# Substitutions in a nanobody against a bacterial PilZ domain protein

Target, a bacterial protein containing a type IV pilus assembly PilZ domain: MDEKRGSVRWNIILPIRYMGFAKHNEGYARTKDLSTTGACVETVEKHEPGDKLNVMFEFPDVEGTVCVESEVIWQKHSQGFQEEYNYLTGLAFRRIRDCHKQCILDYVIDHHPQQLRERWWQGV

Starting nanobody (VHH): EVQLQASGGGFVQPGGSLRLSCAASGSLLLVIYIGWFRQAPGKEREFVSAILARGPDLSYYADSVKGRFTISRDNSKNTVYLQMNSLRAEDTATYYCAPPHADYGPGDYDYWGQGTQVTVSS

In silico complex, binder last:
């Protein structure tokens, strides 16, 4: 089914921090892809589907931290260990304000405009 | 919520020119592009051109119109224009403008509004 009817995802590598209540108070990750409704992130720690994580973005051109409430949807092992990140983790953003969605969009517009073109009309 | 109104269509001879307008009202907060699409009777809707709604002045064109059509925006009027030059019979279609939205993929333009008819004929 692919991504034809869901949110557009951009191939963006961005370091993030996250917090959960259960096992860890804080962790580090980096995105592999990003949309206004979710992300695929590379994490050091294992997480379980249903875990709630607050994700904190530090966009280079935005003052302050963008904090997004998210839920782990899926996780799987990385296919090769080349860095400290052992897991791919799928996140859905469960509470994200429109102004924070705009921060994501502005980052893509300013830093990766070539990805906008290729994603919007290829499935028309 | 954004609303777009396309206008400026008409009847023109081959080789002629028309300028279409897409006036936007409402919120553009999550709108990335304003795009032009067209549909001839019995054919599927196809992409024509798009321009970023804000930020860098970047525009994109289908191969079939590149060099003949120019898209532009006037932010003071919240309006996007499509200047169509060197028109051909195959450009005959209803033209629609639509705002690709960050939360939706390319196939999720469920509301196209009314288009504007362009007819190129001798």
């Amino acid at each position: 089914m692919d991504e034809k009817r869901g949110s557009v995802r951009w191939n963006i590598i961005l370091p993030i921090r996250y917090m959960g209540f259960a096992k860890h108070n804080e962790g580090y990750a980096r995105t592999k892809d990003l949309s206004t409704t979710g992300a695929c992130v590379e994490t050091v720690e294992k997480h379980e589907p249903g875990d709630k994580l607050n994700v904190m973005f530090e966009f280079p051109d935005v003052e302050g931290t963008v904090c997004v409430e998210s839920e782990v949807i899926w996780q799987k092992h990385s296919q090769g260990f080349q860095e400290e990140y052992n897991y791919l983790t799928g996140l859905a953003f469960r509470r994200i304000r429109d102004c924070h969605k705009q921060c994501i969009l502005d980052y893509v517009i300013d830093h990766h405009p070539q990805q906008l073109r290729e994603r919007w009309w290829q499935g028309v | 919520e954004v609303q777009l109104q396309a206008s400026g269509g008409g009847f023109v001879q081959p080789g002629g020119s028309l300028r279409l307008s897409c006036a936007a009202s409402g919120s553009l907060l999550l709108v990335i592009y304003i795009g032009w699409f067209r549909q001839a009777p019995g054919k599927e809707r196809e992409f024509v051109s798009a321009i970023l709604a804000r930020g860098p002045d970047l525009s994109y064109y289908a191969d079939s119109v590149k060099g003949r059509f120019t898209i532009s925006r006037d932010n003071s009027k919240n309006t996007v224009y499509l200047q169509m030059n060197s028109l051909r019979a195959e450009d005959t279609a209803t033209y629609y403008c639509a705002p690709p939205h960050a939360d939706y993929g390319p196939g999720d333009y469920d509301y196209w509004g009314q288009g504007t008819q362009v007819t190129v004929s001798s």

Residues were numbered sequentially along each chain, without an antibody numbering scheme. No nanobody here was made or assayed; all structures and binding outcomes were computed.

In the starting model, CDR1 and CDR2 lay along a helical stretch of the target from Asp98 to Ile109, where binder Arg54 formed a salt bridge with target Asp106. Binder Tyr33 and framework residues Phe37, Phe47 and Tyr60 covered a hydrophobic patch made of target Leu116, Trp120, Trp121 and Val124. CDR3 reached the target's N-terminal loop and the polar group of Thr36, Thr37 and Lys101.

Each mutant was built from the best design so far, called the template, and compared with it.

## Asp103→Glu and Tyr104→Ser

In CDR3, Asp103 hydrogen-bonded to target Ser7 and Thr36, touched Thr37 and formed a salt bridge with Lys101. Binder Tyr104 only grazed the target. The predicted affinity of this mutant came out about even with that of the template, which was kept.

Glu103 retained only the salt bridge, and Ser104 brushed target Arg5 and Gly6. Binder Gly105 lost its backbone hydrogen bond to target Gly6, and binder Ile32 left target Trp120. Those contacts may have mattered less than the charge pair.

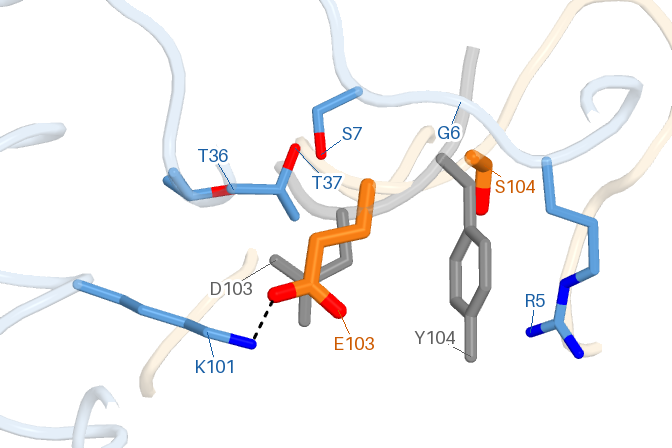
Asp103→Glu and Tyr104→Ser, with old side chains in gray, new ones in orange, and target residues including Ser7, Thr36 and Lys101 in blue. Throughout, dashed lines are the polar contacts of just the one model drawn; the description keeps to bonds found in a majority of the models.

## Leu30→Phe

Leu30, in CDR1, rested against target Lys101 and Leu105. With Phe in its place, the binder was predicted to underperform the template.

The mutant had no reliable pose from which to read contacts. A rigid aromatic ring may have fitted less well against the helix than the smaller, branched leucine.

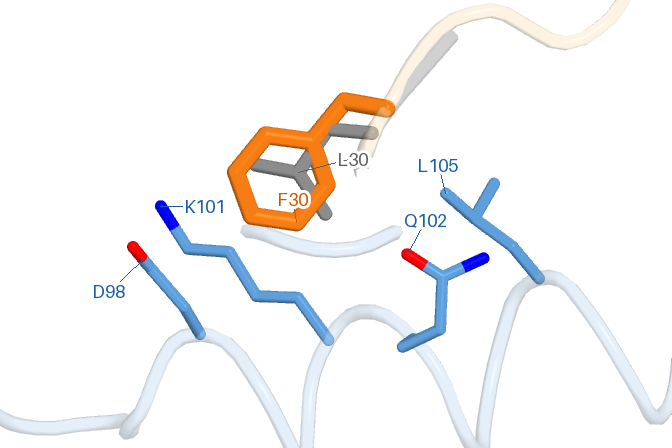
Leu30→Phe beside target Asp98, Lys101, Gln102 and Leu105.

## Leu29→Tyr and Leu58→Ala

Leu29 of CDR1 lay against target Asp98 and Gln102, while Leu58 of CDR2 just reached target Pro113. If tested, this mutant was expected to come out behind the template.

Its placement on the target was uncertain. Leu29 had the closer contacts and so seemed the likelier source of the loss, but the substitutions were not separated.

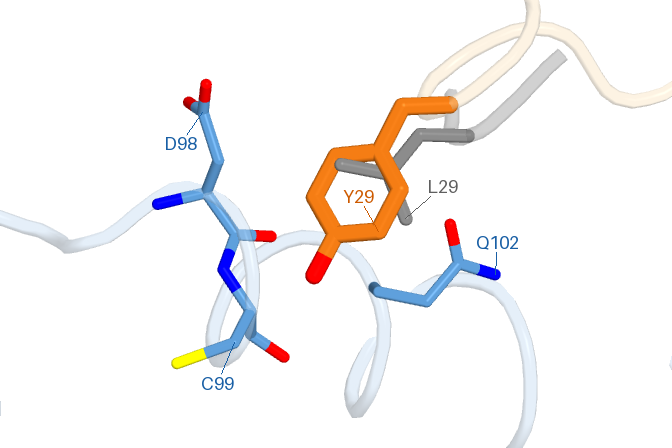
Leu29→Tyr near target Asp98, Cys99 and Gln102.

## Tyr33→Asn

Tyr33 of CDR1 sat among target Leu116, Trp120 and Trp121. Set against the template, the computed affinity of the Asn mutant came out behind.

No dependable complex emerged. A short, polar amide probably could not replace the broad ring surface that tyrosine offered to these hydrophobic side chains.

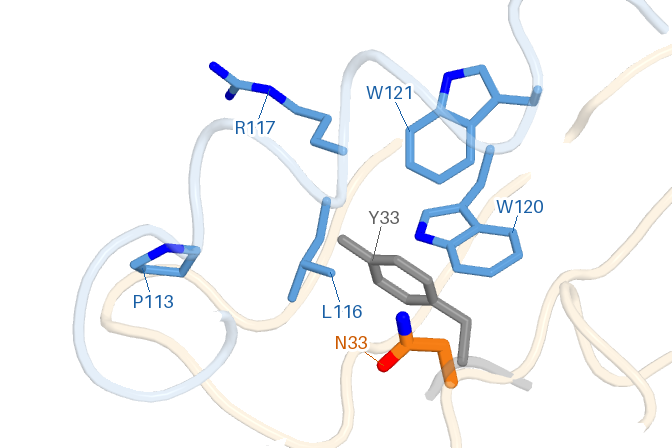
Tyr33→Asn, laid onto the template's pose, with target Leu116, Trp120 and Trp121.

## Leu30→Tyr and Gly55→Arg

Binder Leu30 contacted target Lys101 and Leu105, and Gly55 of CDR2 skimmed target Ile109. With both substitutions in place, the modelled binder fell short of the template.

The binding geometry was unresolved. The result agreed with Leu30→Phe in suggesting that an aromatic ring suited position 30 poorly, although replacing a flexible glycine with a long, charged arginine could also have cost something.

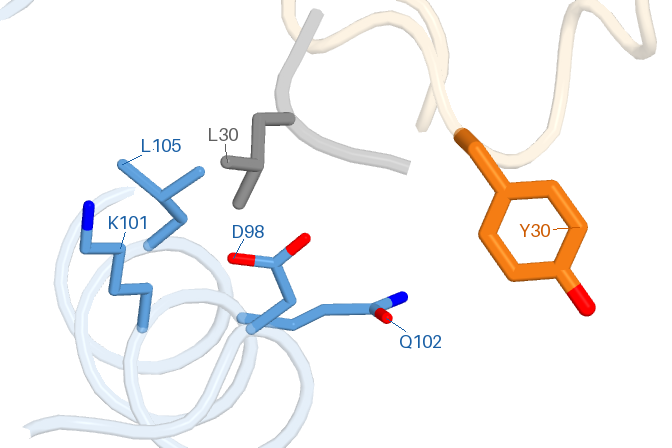
Leu30→Tyr, overlaid on the template's pose, with target Lys101, Gln102 and Leu105.

## Asp103→Glu and Gly105→Gln

Binder Asp103 engaged target Ser7, Thr36, Thr37 and Lys101, and binder Gly105 shared a backbone hydrogen bond with target Gly6. The prediction was that this mutant should come out ahead in a test, and it became the template.

Glu103 formed salt bridges with both Lys4 and Lys101 of the target, hydrogen-bonded to Thr36 and touched Thr37. Gln105 lay against target Arg5. New backbone hydrogen bonds joined binder Leu30 to target Gln102 and binder Ala102 to target Val8, and binder Tyr104 met target Lys4. In exchange, binder Ile32 left target Trp10, and Ala102 left target Leu105.

The longer acid may have held Lys101 while letting CDR3 settle differently. However, Glu103 had brought no gain alongside Ser104, so the benefit could be assigned only to the present pair.

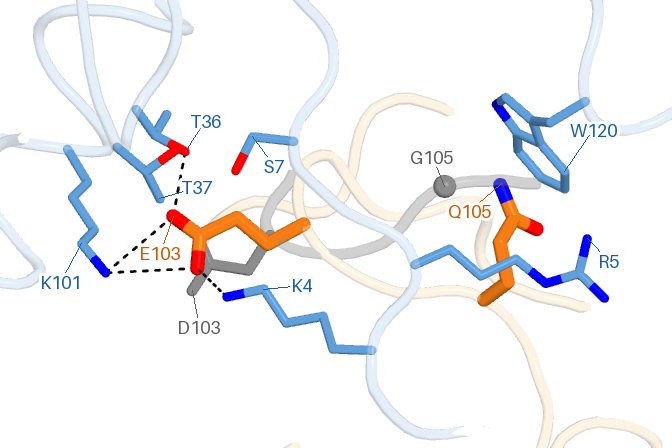
Asp103→Glu and Gly105→Gln among target Lys4, Arg5, Thr36, Thr37 and Lys101.

## Tyr33→Met and Tyr104→Ser

In the new template, Tyr33 contacted target Leu116 and Trp121, and Tyr104 leaned on target Lys4. The mutant's predicted affinity came out far behind.

It could not be placed with confidence. Together with Tyr33→Asn, this suggested that the tryptophan patch preferred a flat ring even to a flexible hydrophobic chain, though Ser104 may have shared in the loss.

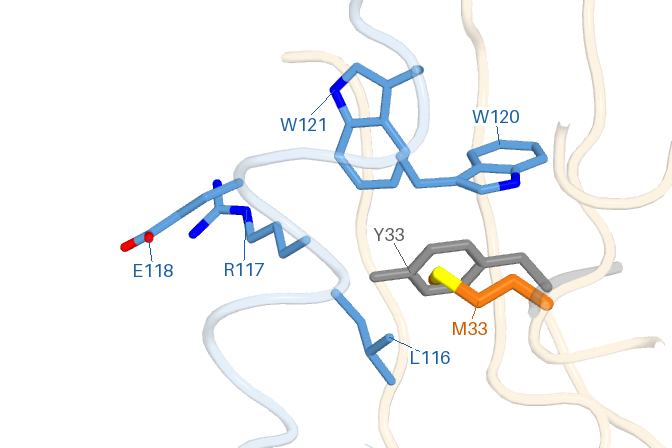
Tyr33→Met beside target Leu116, Trp120 and Trp121.

## Leu29→Tyr and Leu30→Lys

These two CDR1 leucines covered target Asp98, Lys101 and Gln102, with a backbone hydrogen bond from Leu30 to Gln102. With both replaced, the binder was computed to underperform the template by a wide margin.

No trustworthy pose was found. Lys30 would have put a positive charge near target Lys101, and Tyr29 had already appeared in one unfavorable pair. Either could have disturbed the fit along the helix.

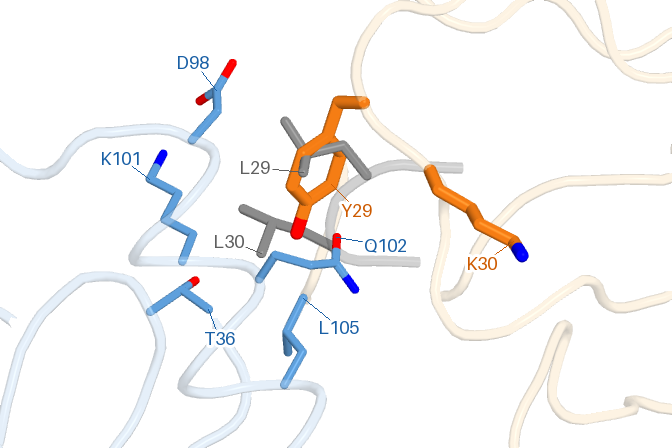
Leu29→Tyr and Leu30→Lys with target Asp98, Lys101, Gln102 and Leu105.

## Pro100→Ile

Pro100, near the start of CDR3, rested on target Trp120. If tested, the Ile mutant was expected to come out far ahead of the template, and it was carried forward.

The contacts did not explain the gain: Ile100 only grazed Trp120, and binder Gln105 lost its contact with target Arg5. Proline restricts the backbone and lacks an amide hydrogen, so removing it may have allowed a more favorable loop conformation.

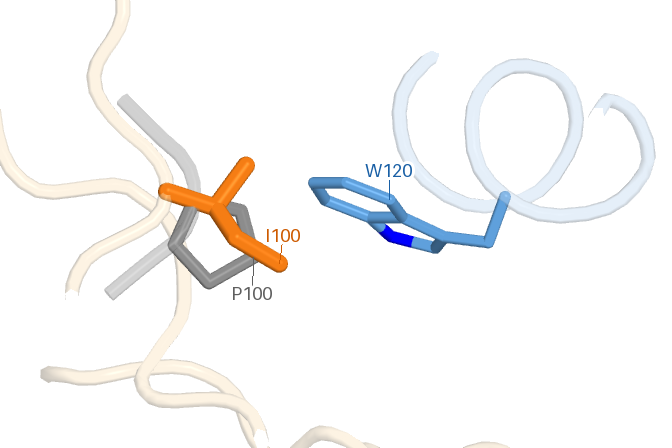
Pro100→Ile next to target Trp120.

## Leu29→Asn and Gln105→Tyr

Binder Leu29 still lay against target Asp98 and Gln102, while Gln105 now touched target Gly6 and hydrogen-bonded to its backbone. The modelled affinity of this mutant came out behind the template's.

Asn29 kept only a faint contact with Gln102, and binder Arg54 lost its own contact with that residue. Tyr105 traded Gly6 for target Arg5 and Trp120, and binder Asp108 gained a salt bridge with Arg5. The new interactions apparently did not repay the lost helix packing, the lost hydrogen bond, or both.

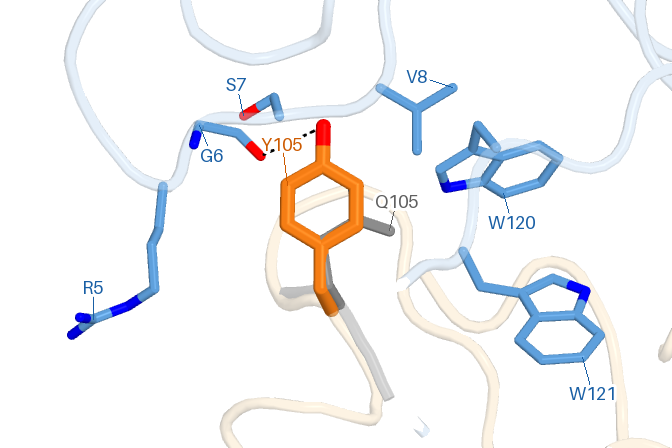
Gln105→Tyr near target Arg5, Gly6 and Trp120.

## Val31→Thr and Tyr104→Asp

Val31 of CDR1 lightly touched target Leu105, and binder Tyr104 contacted target Lys4. With Thr and Asp in place, the binder appeared weaker than the template in the prediction.

Thr31 kept the light contact, but Asp104 left Lys4 despite their opposite charges and merely brushed target Trp120. Binder Tyr33 lost its packing against Trp120, and the backbone bond from binder Ala102 to target Val8 disappeared. These indirect losses may have explained the decline.

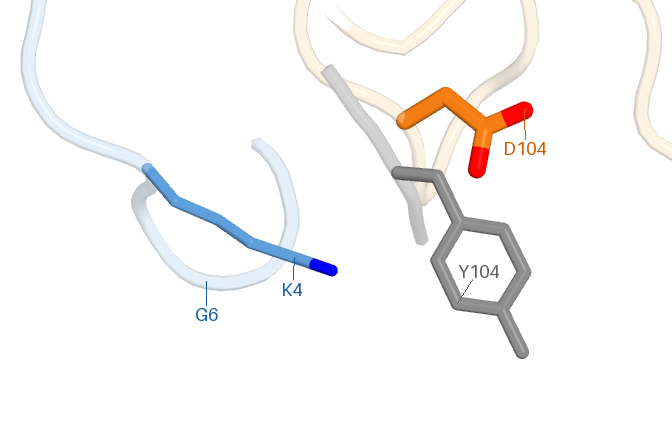
Tyr104→Asp with target Lys4 and Gly6.

## Glu103→Lys and Tyr104→Leu

Binder Glu103 held target Thr36, Thr37 and Lys101, and Tyr104 lay on target Lys4. In a test, this mutant was expected to fall far behind the template.

Neither new residue kept a stable contact, and binder Ala102 again lost its bond to target Val8. Contacts gained by binder Leu30, Leu58 and Tyr60 did not compensate. Charge reversal was the likeliest cause, since it replaced attraction to Lys101 with repulsion, but Leu104 was never examined alone.

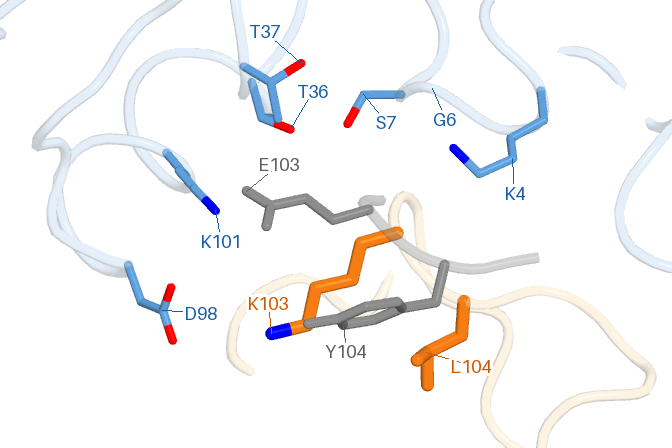
Glu103→Lys and Tyr104→Leu near target Lys4, Thr36, Thr37 and Lys101.

## Tyr104→Arg

Here binder Tyr104, which contacted target Lys4, was changed by itself. The mutant's computed affinity came out about even, and the template kept its tyrosine.

Arg104 made no persistent contact with the target. The ring's packing against Lys4 therefore seemed to contribute little, which pointed toward positions 33 and 103 in the earlier large losses involving Tyr104.

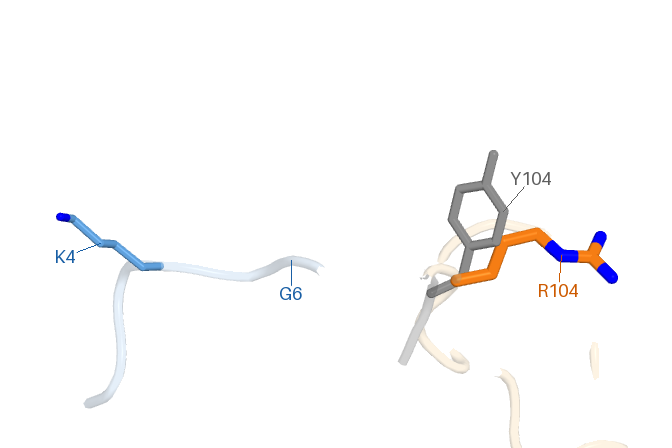
Tyr104→Arg with target Lys4 and Gly6.

## Leu30→Pro and Glu103→Lys

Binder Leu30 touched target Lys101 and made a backbone hydrogen bond to Gln102, while binder Glu103 paired with Lys101 and bonded to target Thr36. With both substitutions, the binder was predicted to underperform the template severely.

The model gave no credible binding arrangement. Lys103 again removed the acid facing Lys101, and proline may also have distorted the CDR1 backbone.

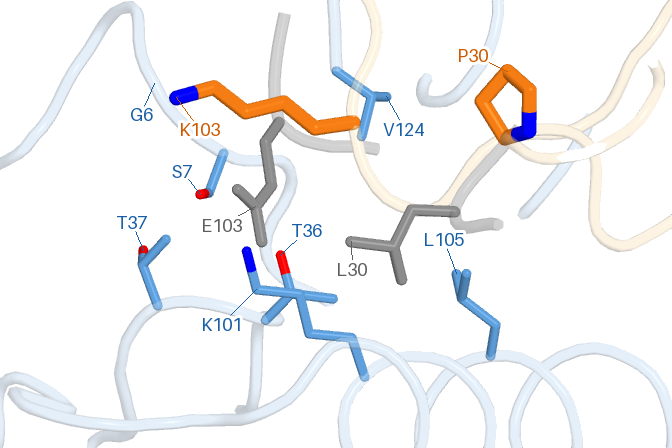
Leu30→Pro and Glu103→Lys with target Thr36, Thr37, Lys101 and Leu105.

## Ile100→Ser and Gly107→Pro

In CDR3, Ile100 just reached target Trp120, and Gly107 had no lasting target contact. If tested, this mutant was expected to come out ahead, and it replaced the template.

Ser100 settled against Trp120, as did binder Phe37, while Pro107 grazed target Met1. The smaller serine may have made room for the tryptophan to approach the framework, and proline may have stiffened the loop usefully. Their separate shares were unknown.

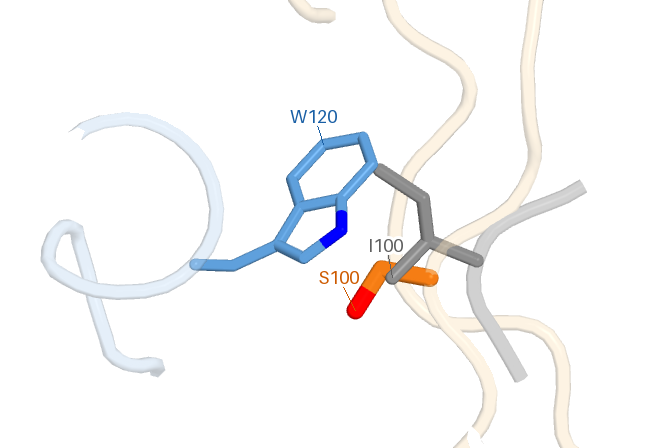
Ile100→Ser next to target Trp120.

## The design with Pro100→Ser, Asp103→Glu, Gly105→Gln and Gly107→Pro

Best design overall: EVQLQASGGGFVQPGGSLRLSCAASGSLLLVIYIGWFRQAPGKEREFVSAILARGPDLSYYADSVKGRFTISRDNSKNTVYLQMNSLRAEDTATYYCAPSHAEYQPPDYDYWGQGTQVTVSS

This nanobody was predicted to bind far better than the starting one, and its interface was modelled with confidence. All its substitutions lay in CDR3, with position 100 reaching serine by way of isoleucine.

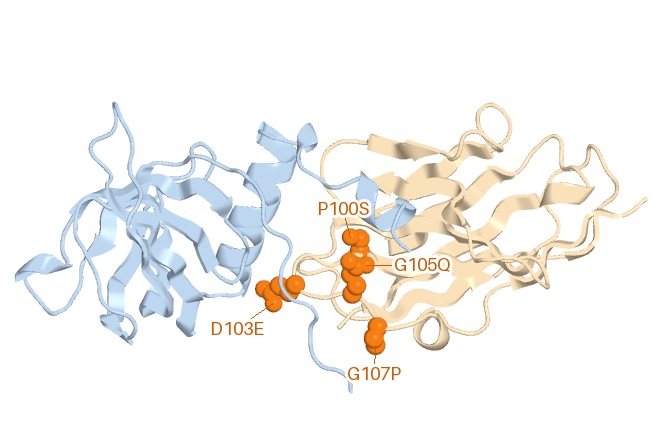
The whole complex, with the target in pale blue, the binder in pale orange, and side chains that differ from the start as orange spheres.

## What the predictions favored

Along the target helix, the predictions favored leucines at binder positions 29 and 30. Phe30 was unfavorable alone, and every pair that put an aromatic, polar, charged or proline residue at either position also lost ground. On the target's tryptophan patch they favored aromatic Tyr33 over Asn and probably over Met. Binder Phe37, Phe47 and Tyr60 also covered that patch, and Arg54 paired with target Asp106, but none of these was varied.

In CDR3, the models favored an acid at 103, facing target Lys101 and Thr36, best as Glu together with Gln105. Both mutants carrying Lys103 fared far worse. The backbone bond from binder Ala102 to target Val8 appeared worth preserving, whereas position 104 tolerated Arg without any steady contact.

At position 100, the predictions favored avoiding proline: Ile was much better, and Ser combined with Pro107 better still. This suggested that the shape of CDR3 mattered alongside its direct contacts.